# Designing a minibinder against MobB

The target was molybdopterin-guanine dinucleotide biosynthesis protein MobB, from Rhodospillales' sequence shown here, which may cover just one domain.

Target: MRLFGLSGADPAAVRGILLDLVAEFAGRGLAVATLHEAPAGFDPDTPGKDSHEHRKAGAREVRLISDHLEALAHENQPGEPSDPQRLARRLAPADLVLVEGFAAHTHPQIRVGEGEDGPGDAKLVARVRPDADRRALADLVWAKAQRMTP

Starting binder: SEPRAMVLLASPDGVLQVTVTGRDAEAVLEAALAQVEPDDPEEDGIRFDRDADGRPVLVVTLDGRTRRLS

Co-folded model of the target and the binder:
């Protein structure tokens, strides 16, 4: 499994490249998944279940499974790891995980568009224009992606 | 091949993981990326609900159209 990130000041430009890369890698026969940073206060909670008893051990899950849809909502315990490398393991056995957000984290990233540099600790592979050639960008992403051990 | 989306949304407070195949895959992905559990049910997004038997369903609103998936 490989991990690579996209970030930038224009969320629409980042999202556009992300979705085009998903399509490009899927066309190459890869199982591609995406990981997105949600804002603080994001609550994927289940309908109408706020009782204290449902919060056993500080974790709560709802699972929906059908022939065409699997959805899982999971409430984290305090201090549960939230780095892209650990989160991406939930998406195994994907071949490639593309990360949107998490700009301050250590995974290899491209920055989309002009604007401020990201956080100084990010592993910036390149800065690209929103109209960058998607095939060439996919080749760069695949070459520079972090390899993840099982 | 059949359309497929596999996505994980994550914050410090929790995660939502969605895998969907077929004709609803793009709409589910776009709605999930717009908003999870929108305060206004007319906003684009996804939320969980239950059917008459108490089974979970996924409610998907995109471009003013709402679907219930199970």
């Amino acid at each position: 499994m490989r991990l690579f990130g996209l970030s930038g000041a224009d969320p629409a430009a980042v999202r556009g490249i992300l979705l085009d890369l998903v399509a490009e890698f899927a066309g190459r026969g890869l199982a591609v998944a995406t990981l997105h940073e949600a804002p603080a206060g994001f609550d994927p909670d289940t309908p109408g279940k706020d009782s204290h008893e449902h919060r056993k051990a500080g974790a709560r899950e709802v699972r929906l499974i059908s022939d065409h849809l699997e959805a899982l909502a999971h409430e984290n315990q305090p201090g549960e790891p939230s780095d892209p490398q650990r989160l991406a393991r939930r998406l195994a056995p994907a071949d490639l995980v593309l990360v949107e957000g998490f700009a301050a984290h250590t995974h290899p990233q491209i920055r989309v568009g002009e604007g401020e540099d990201g956080p100084g600790d990010a592993k910036l592979v390149a800065r690209v224009r929103p109209d960058a050639d998607r095939r060439a960008l996919a080749d760069l992403v695949w070459a520079k992606a972090q390899r993840m051990t099982p | 091949s059949e359309p497929r989306a596999m996505v994980l949304l994550a914050s410090p407070d929790g995660v939502l993981q969605v895998t969907v195949t077929g004709r609803d895959a793009e709409a589910v992905l776009e709605a999930a990326l717009a908003q999870v559990e929108p305060d206004d049910p007319e906003e684009d997004g996804i939320r969980f609900d239950r059917d008459a038997d108490g089974r979970p369903v996924l409610v998907v609103t995109l471009d003013g159209r709402t679907r219930r998936l199970s």

Every structure and binding effect here is a prediction model's presumably sensible estimate, and none was measured.

## The binder's second strand

The first mutant combined V to E at position 15 with Q to P at position 17, and it came out far behind in the prediction. In the starting binder, V15 and Q17 made backbone hydrogen bonds with the target's H74 and L72, respectively. The mutant had no reliable pose. Proline lacks an amide hydrogen and could have disrupted that pairing, but the two changes shared the result.

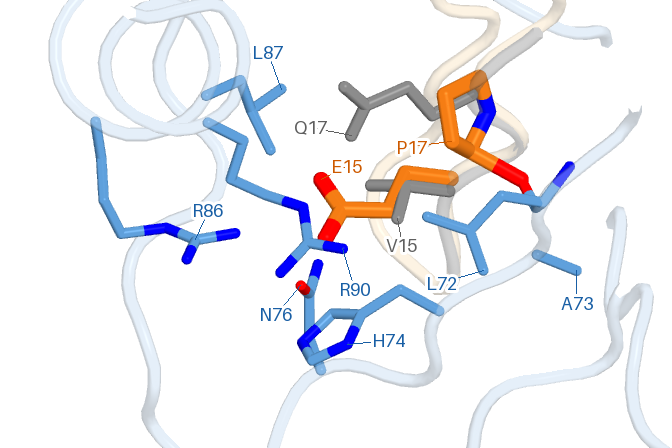
V to E at position 15 and Q to P at position 17 near the target's L72, H74 and R90, with old side chains gray, new ones orange and target residues blue. Only one of the repeated predictions is pictured each time, with dashes for its possible hydrogen bonds; the text follows the consensus of the predictions, so the two can differ.

With V to E at position 15 alone, computed binding also fell steeply. Valine had both paired with the target's H74 and rested against it, whereas glutamate held no stable contact, and the binder shifted. Valine favors strands more than glutamate does, which may have mattered.

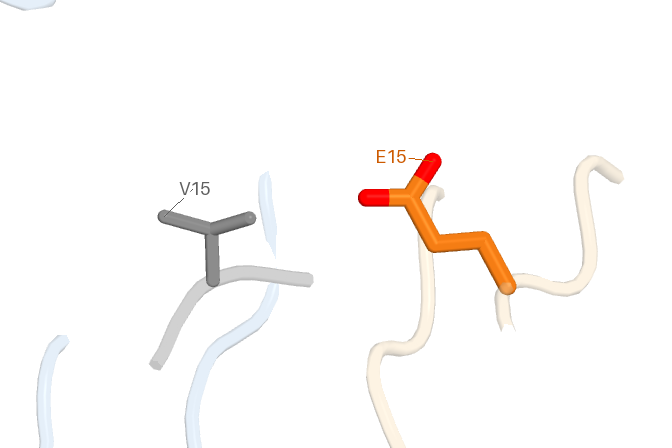
V to E at position 15, with the old binder overlaid on the new pose and no target residue near enough to show.

## Side chains across the binder's sheet

Changing L to A at position 69 had a strongly negative predicted effect. The leucine had only grazed the target, and the alanine actually settled against the target's L64. However, the binder's V20 lost the target's L69, and its T21 lost a hydrogen bond to H68. Perhaps the leucine had supported the surrounding sheet.

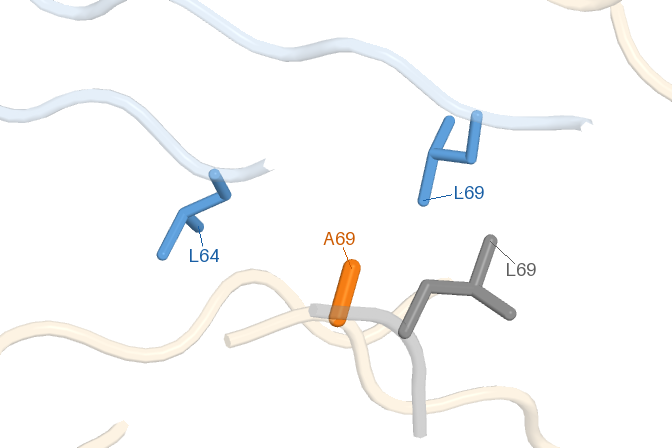
L to A at position 69 beside the target's L64 and L69, with the old binder overlaid on the new pose.

A mutant with M to F at position 6 and V to W at position 36 was much less likely to bind, by the model. Methionine had reached the target's A33 and L91, while the more rigid phenylalanine kept A33 but missed L91. Tryptophan touched the target's F42 as valine had, though the binder's S11 lost that contact. Either change could have been responsible.

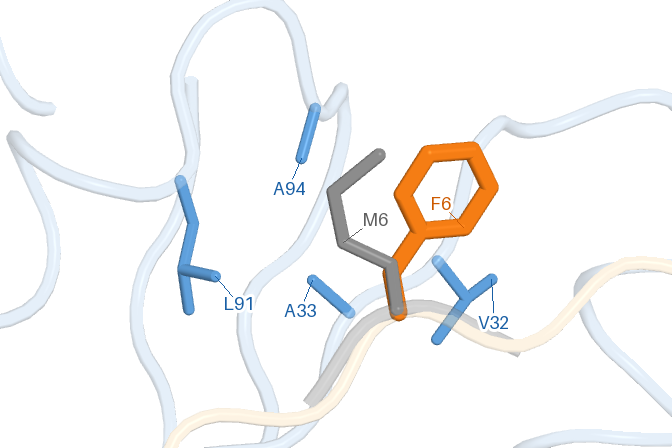
M to F at position 6, near the target's A33 and L91.

L to V at position 58 proved far inferior by the score. Both side chains lay against the target's L69, so the contacts did not explain the drop.

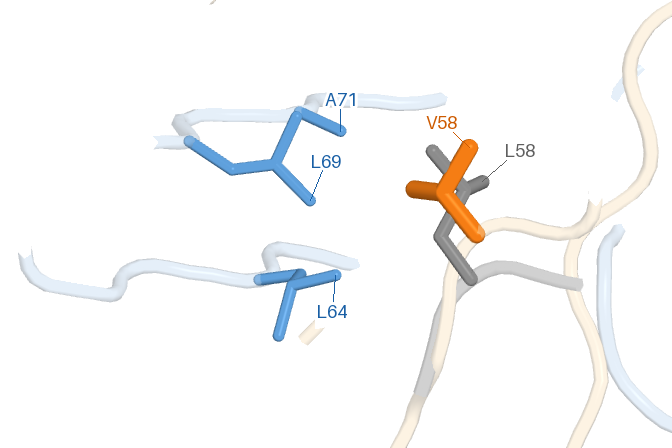
L to V at position 58, near the target's L64, L69 and A71.

Computed binding went sharply down with Q to D at position 17. Besides pairing with the target's L72, glutamine had hydrogen-bonded to the backbone of R90. With aspartate, the model could not place the binder confidently. Aspartate is shorter, suits strands poorly and cannot donate to a backbone carbonyl, any of which might have contributed.

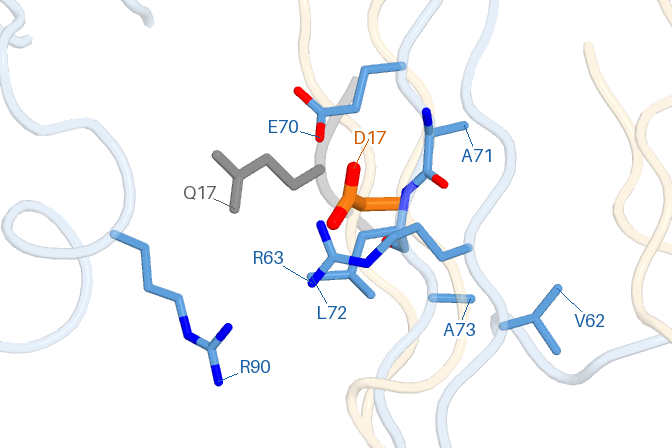
Q to D at position 17 near the target's L72 and R90, with the mutant overlaid on the earlier pose.

V to A at position 18 left the mutant far behind in the prediction. Both residues merely brushed the target's L69, E70 and A71, yet the pose moved and contacts with its H68, L69 and V62 disappeared elsewhere. The valine may have steadied the binder's own strand.

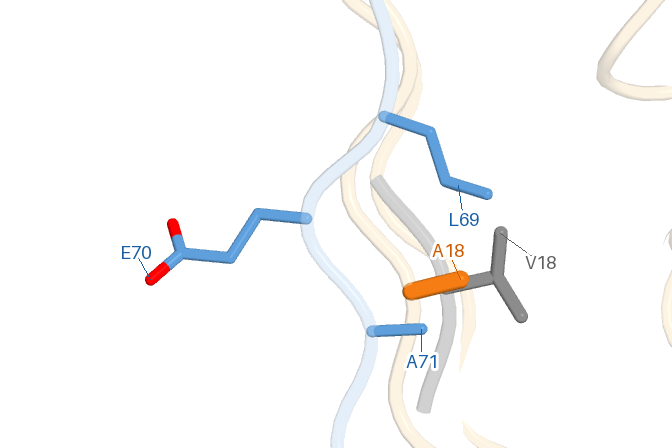
V to A at position 18, opposite the target's L69, E70 and A71.

For L to F at position 58, the predicted effect was large and negative. The ring met the target's A73 instead of L69 as the binder shifted, and the binder's R55 ended up near the target's similarly charged R60. With valine also faring poorly, this site seemed sensitive to shape as well as hydrophobicity.

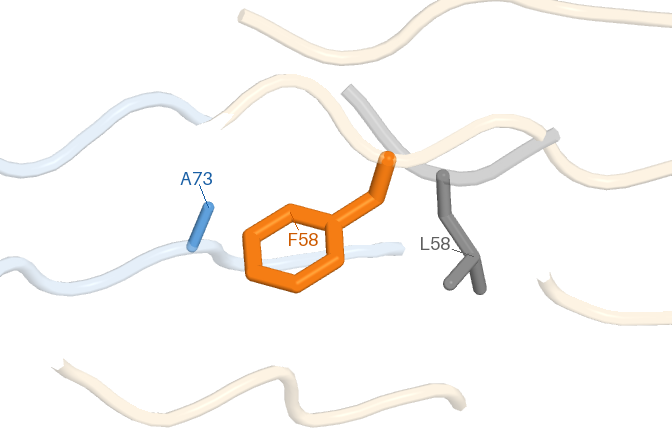
L to F at position 58 beside the target's A73, with the old binder overlaid on the new pose.

Pairing A to L at position 10 with S to R at position 70 made the binder far less likely to bind, by the model. Alanine had made backbone bonds to the target's H36 and A38 and touched L87, while serine had been peripheral. The mutant docked differently, and neither new residue held a lasting contact. Their separate effects remained unknown.

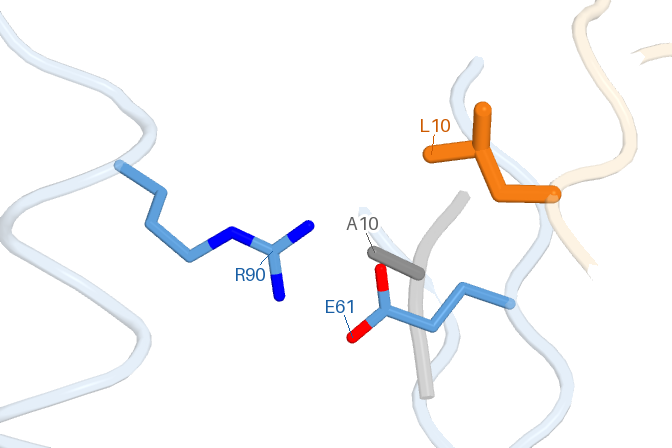
A to L at position 10, with the target's E61 and R90 and the old binder overlaid on the new pose.

F to N at position 48 sent computed binding far down. Phenylalanine had covered a nonpolar patch formed by the target's P47, V62, A71 and A73. The small, polar asparagine only skimmed the target's F42 and D43 in a shifted pose, suggesting that the ring had been an anchor.

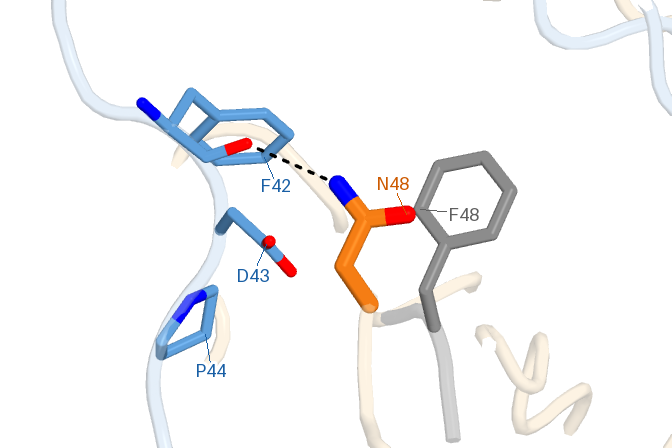
F to N at position 48 near the target's F42, D43 and P44, with the old binder overlaid on the new pose.

## Around the binder's first hairpin

The mutant with G to Y at position 14 came out ahead in the prediction and became the parent sequence. Glycine, at the start of the second strand, had hardly engaged the target. Tyrosine lay against the target's F42, D43, P44 and E75, and the binder's L9 gained contacts with H36 and F42. Filling this space with a ring apparently outweighed losses elsewhere, including a hydrogen bond from the binder's D13 to the target's G41.

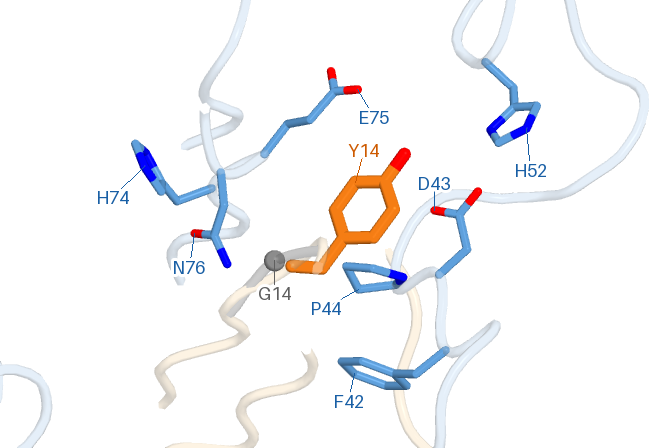
G to Y at position 14, among the target's F42, D43, P44 and E75.

On this parent sequence, A to E at position 10 with L to G at position 33 left computed binding about level, and neither was kept. Glutamate preserved the backbone pairing, added a hydrogen bond to the target's N76 and reached S82 and F102. Glycine, in the binder's helix, gave up leucine's hold on the target's R15, L19 and H36. A gain may have offset a loss. Position 10 could evidently accommodate more than alanine.

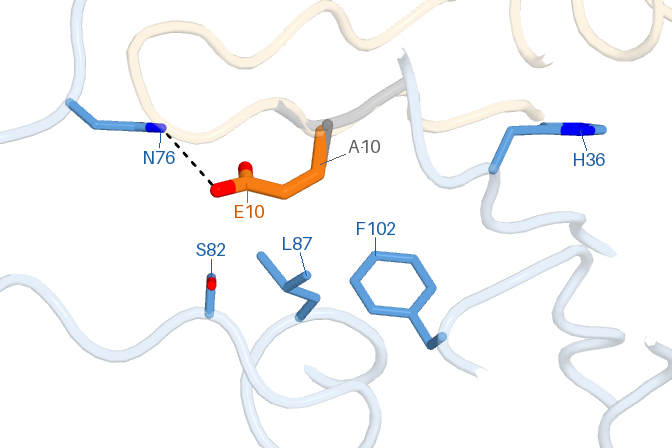
A to E at position 10, near the target's H36, N76, S82, L87 and F102.

Q to M at position 17 together with L to D at position 58 was greatly inferior by the score. Methionine retained the strand pairing and contact with the target's R90 and L91, but lost the hydrogen bond to R90. Aspartate bonded to the target's S66 and still touched L69, but let go of A71. Both a missing polar bond and a charge on a nonpolar surface were plausible costs.

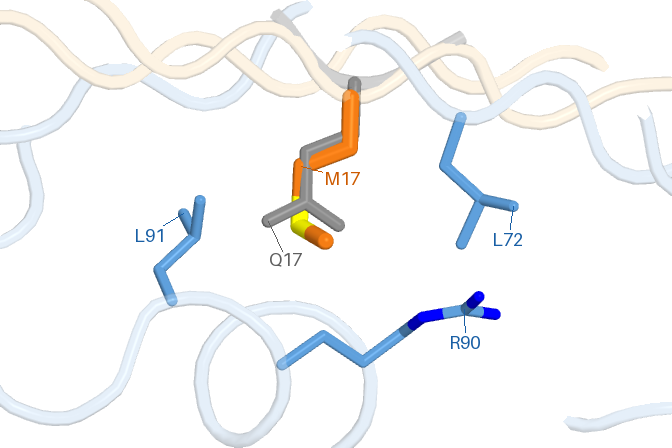
Q to M at position 17, beside the target's L72, R90 and L91.

The predicted effect of S to G at position 11 plus L to W at position 58 was heavily negative. Glycine kept the backbone bond to the target's N76 but lost serine's contacts with A38 and F42. Tryptophan left the target's L69 and A71 for F42, and the pose moved. This fitted a preference for leucine at 58, without isolating it.

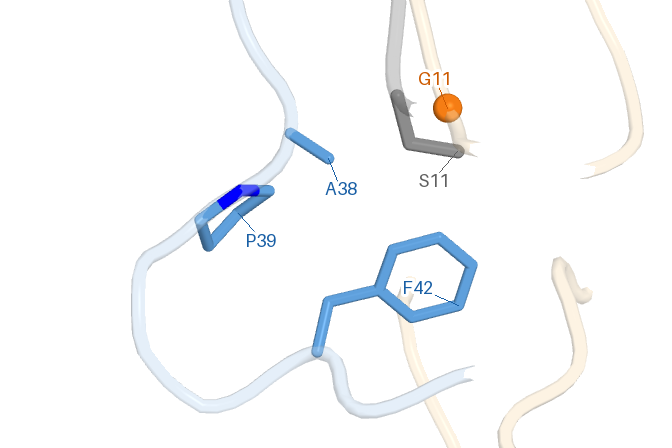
S to G at position 11, near the target's A38, P39 and F42.

## The binder's paired strands and the target's R90

With M to R at position 6 and V to A at position 20, the binder was more likely to bind, by the model, and both changes entered the parent sequence. Arginine preserved methionine's contacts with the target's A33, T34 and L91, and added hydrogen bonds to the backbone of R90, L91 and A92. Its hydrocarbon stem could pack while its charged tip presumably met carbonyls near the helix end. Alanine largely gave up valine's contact with the target's L69. Arginine looked the likelier contributor, but it was never tried alone.

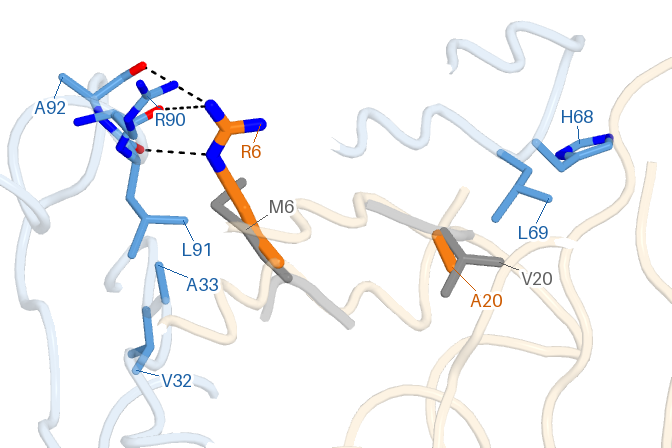
M to R at position 6 and V to A at position 20, with the target's A33, H68, L69, R90, L91 and A92.

R to P at position 6 combined with V to E at position 15 fell far behind that parent sequence in the prediction. Proline retained the target's A33 and T34 but lost L91 and all the bonds from arginine's tip. This time glutamate stayed paired with the target's H74 and formed a salt bridge with R90, while the binder's Q17 lost its bond to R90. The salt bridge did not rescue the mutant, and the two changes could not be disentangled.

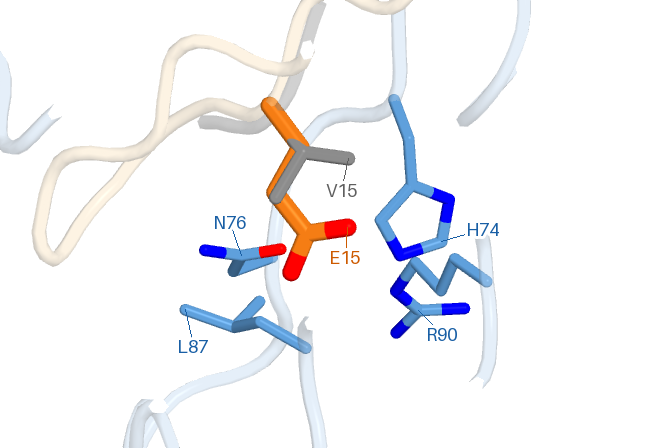
V to E at position 15, near the target's H74, N76, L87 and R90.

## The whole interface

The best design carried G to Y at position 14, M to R at position 6 and V to A at position 20. It was far superior to the starting binder by the score, with a confidently predicted interface.

Final binder: SEPRARVLLASPDYVLQVTATGRDAEAVLEAALAQVEPDDPEEDGIRFDRDADGRPVLVVTLDGRTRRLS

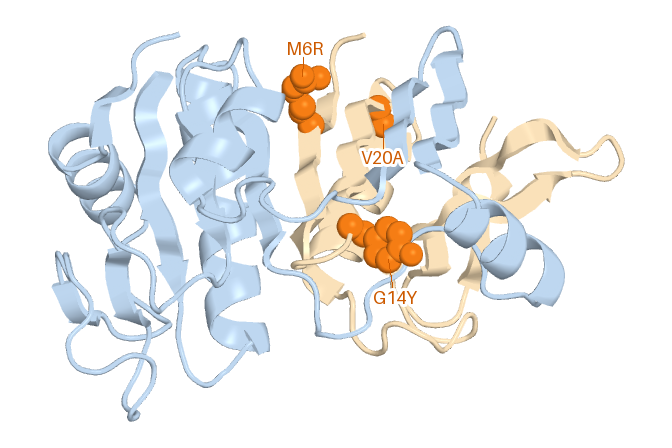
The final complex, with the target pale blue, the binder pale orange and side chains that differ from the start as orange spheres.

The predictions favored a binder that paired its backbone with two target strands. Binder positions 6, 8 and 10 ran along the target's T34 to A38, and positions 15, 17, 19 and 21 ran along H74 back to H68. The model preferred the strand-friendly V15 and V18, and a glutamine at 17 that could reach the backbone of the target's R90.

Around that framework, it favored aromatic rings at binder position 14, against the target's F42 to P44 loop, and at 48, over V62, A71 and A73. Leucine suited position 58, against the target's L69 and A71, and was preferred over alanine at binder position 69. At position 6, the best design had a long hydrogen-bond donor, alongside alanine at 20.

The predictions argued against glutamate at 15, aspartate at 17, a small polar residue at 48 and reshaping the leucine at 58. Proline in the paired strands also looked risky, although it was only tried in combination. Even residues that scarcely touched MobB were best trimmed with caution, since they may have held the binding strands in place.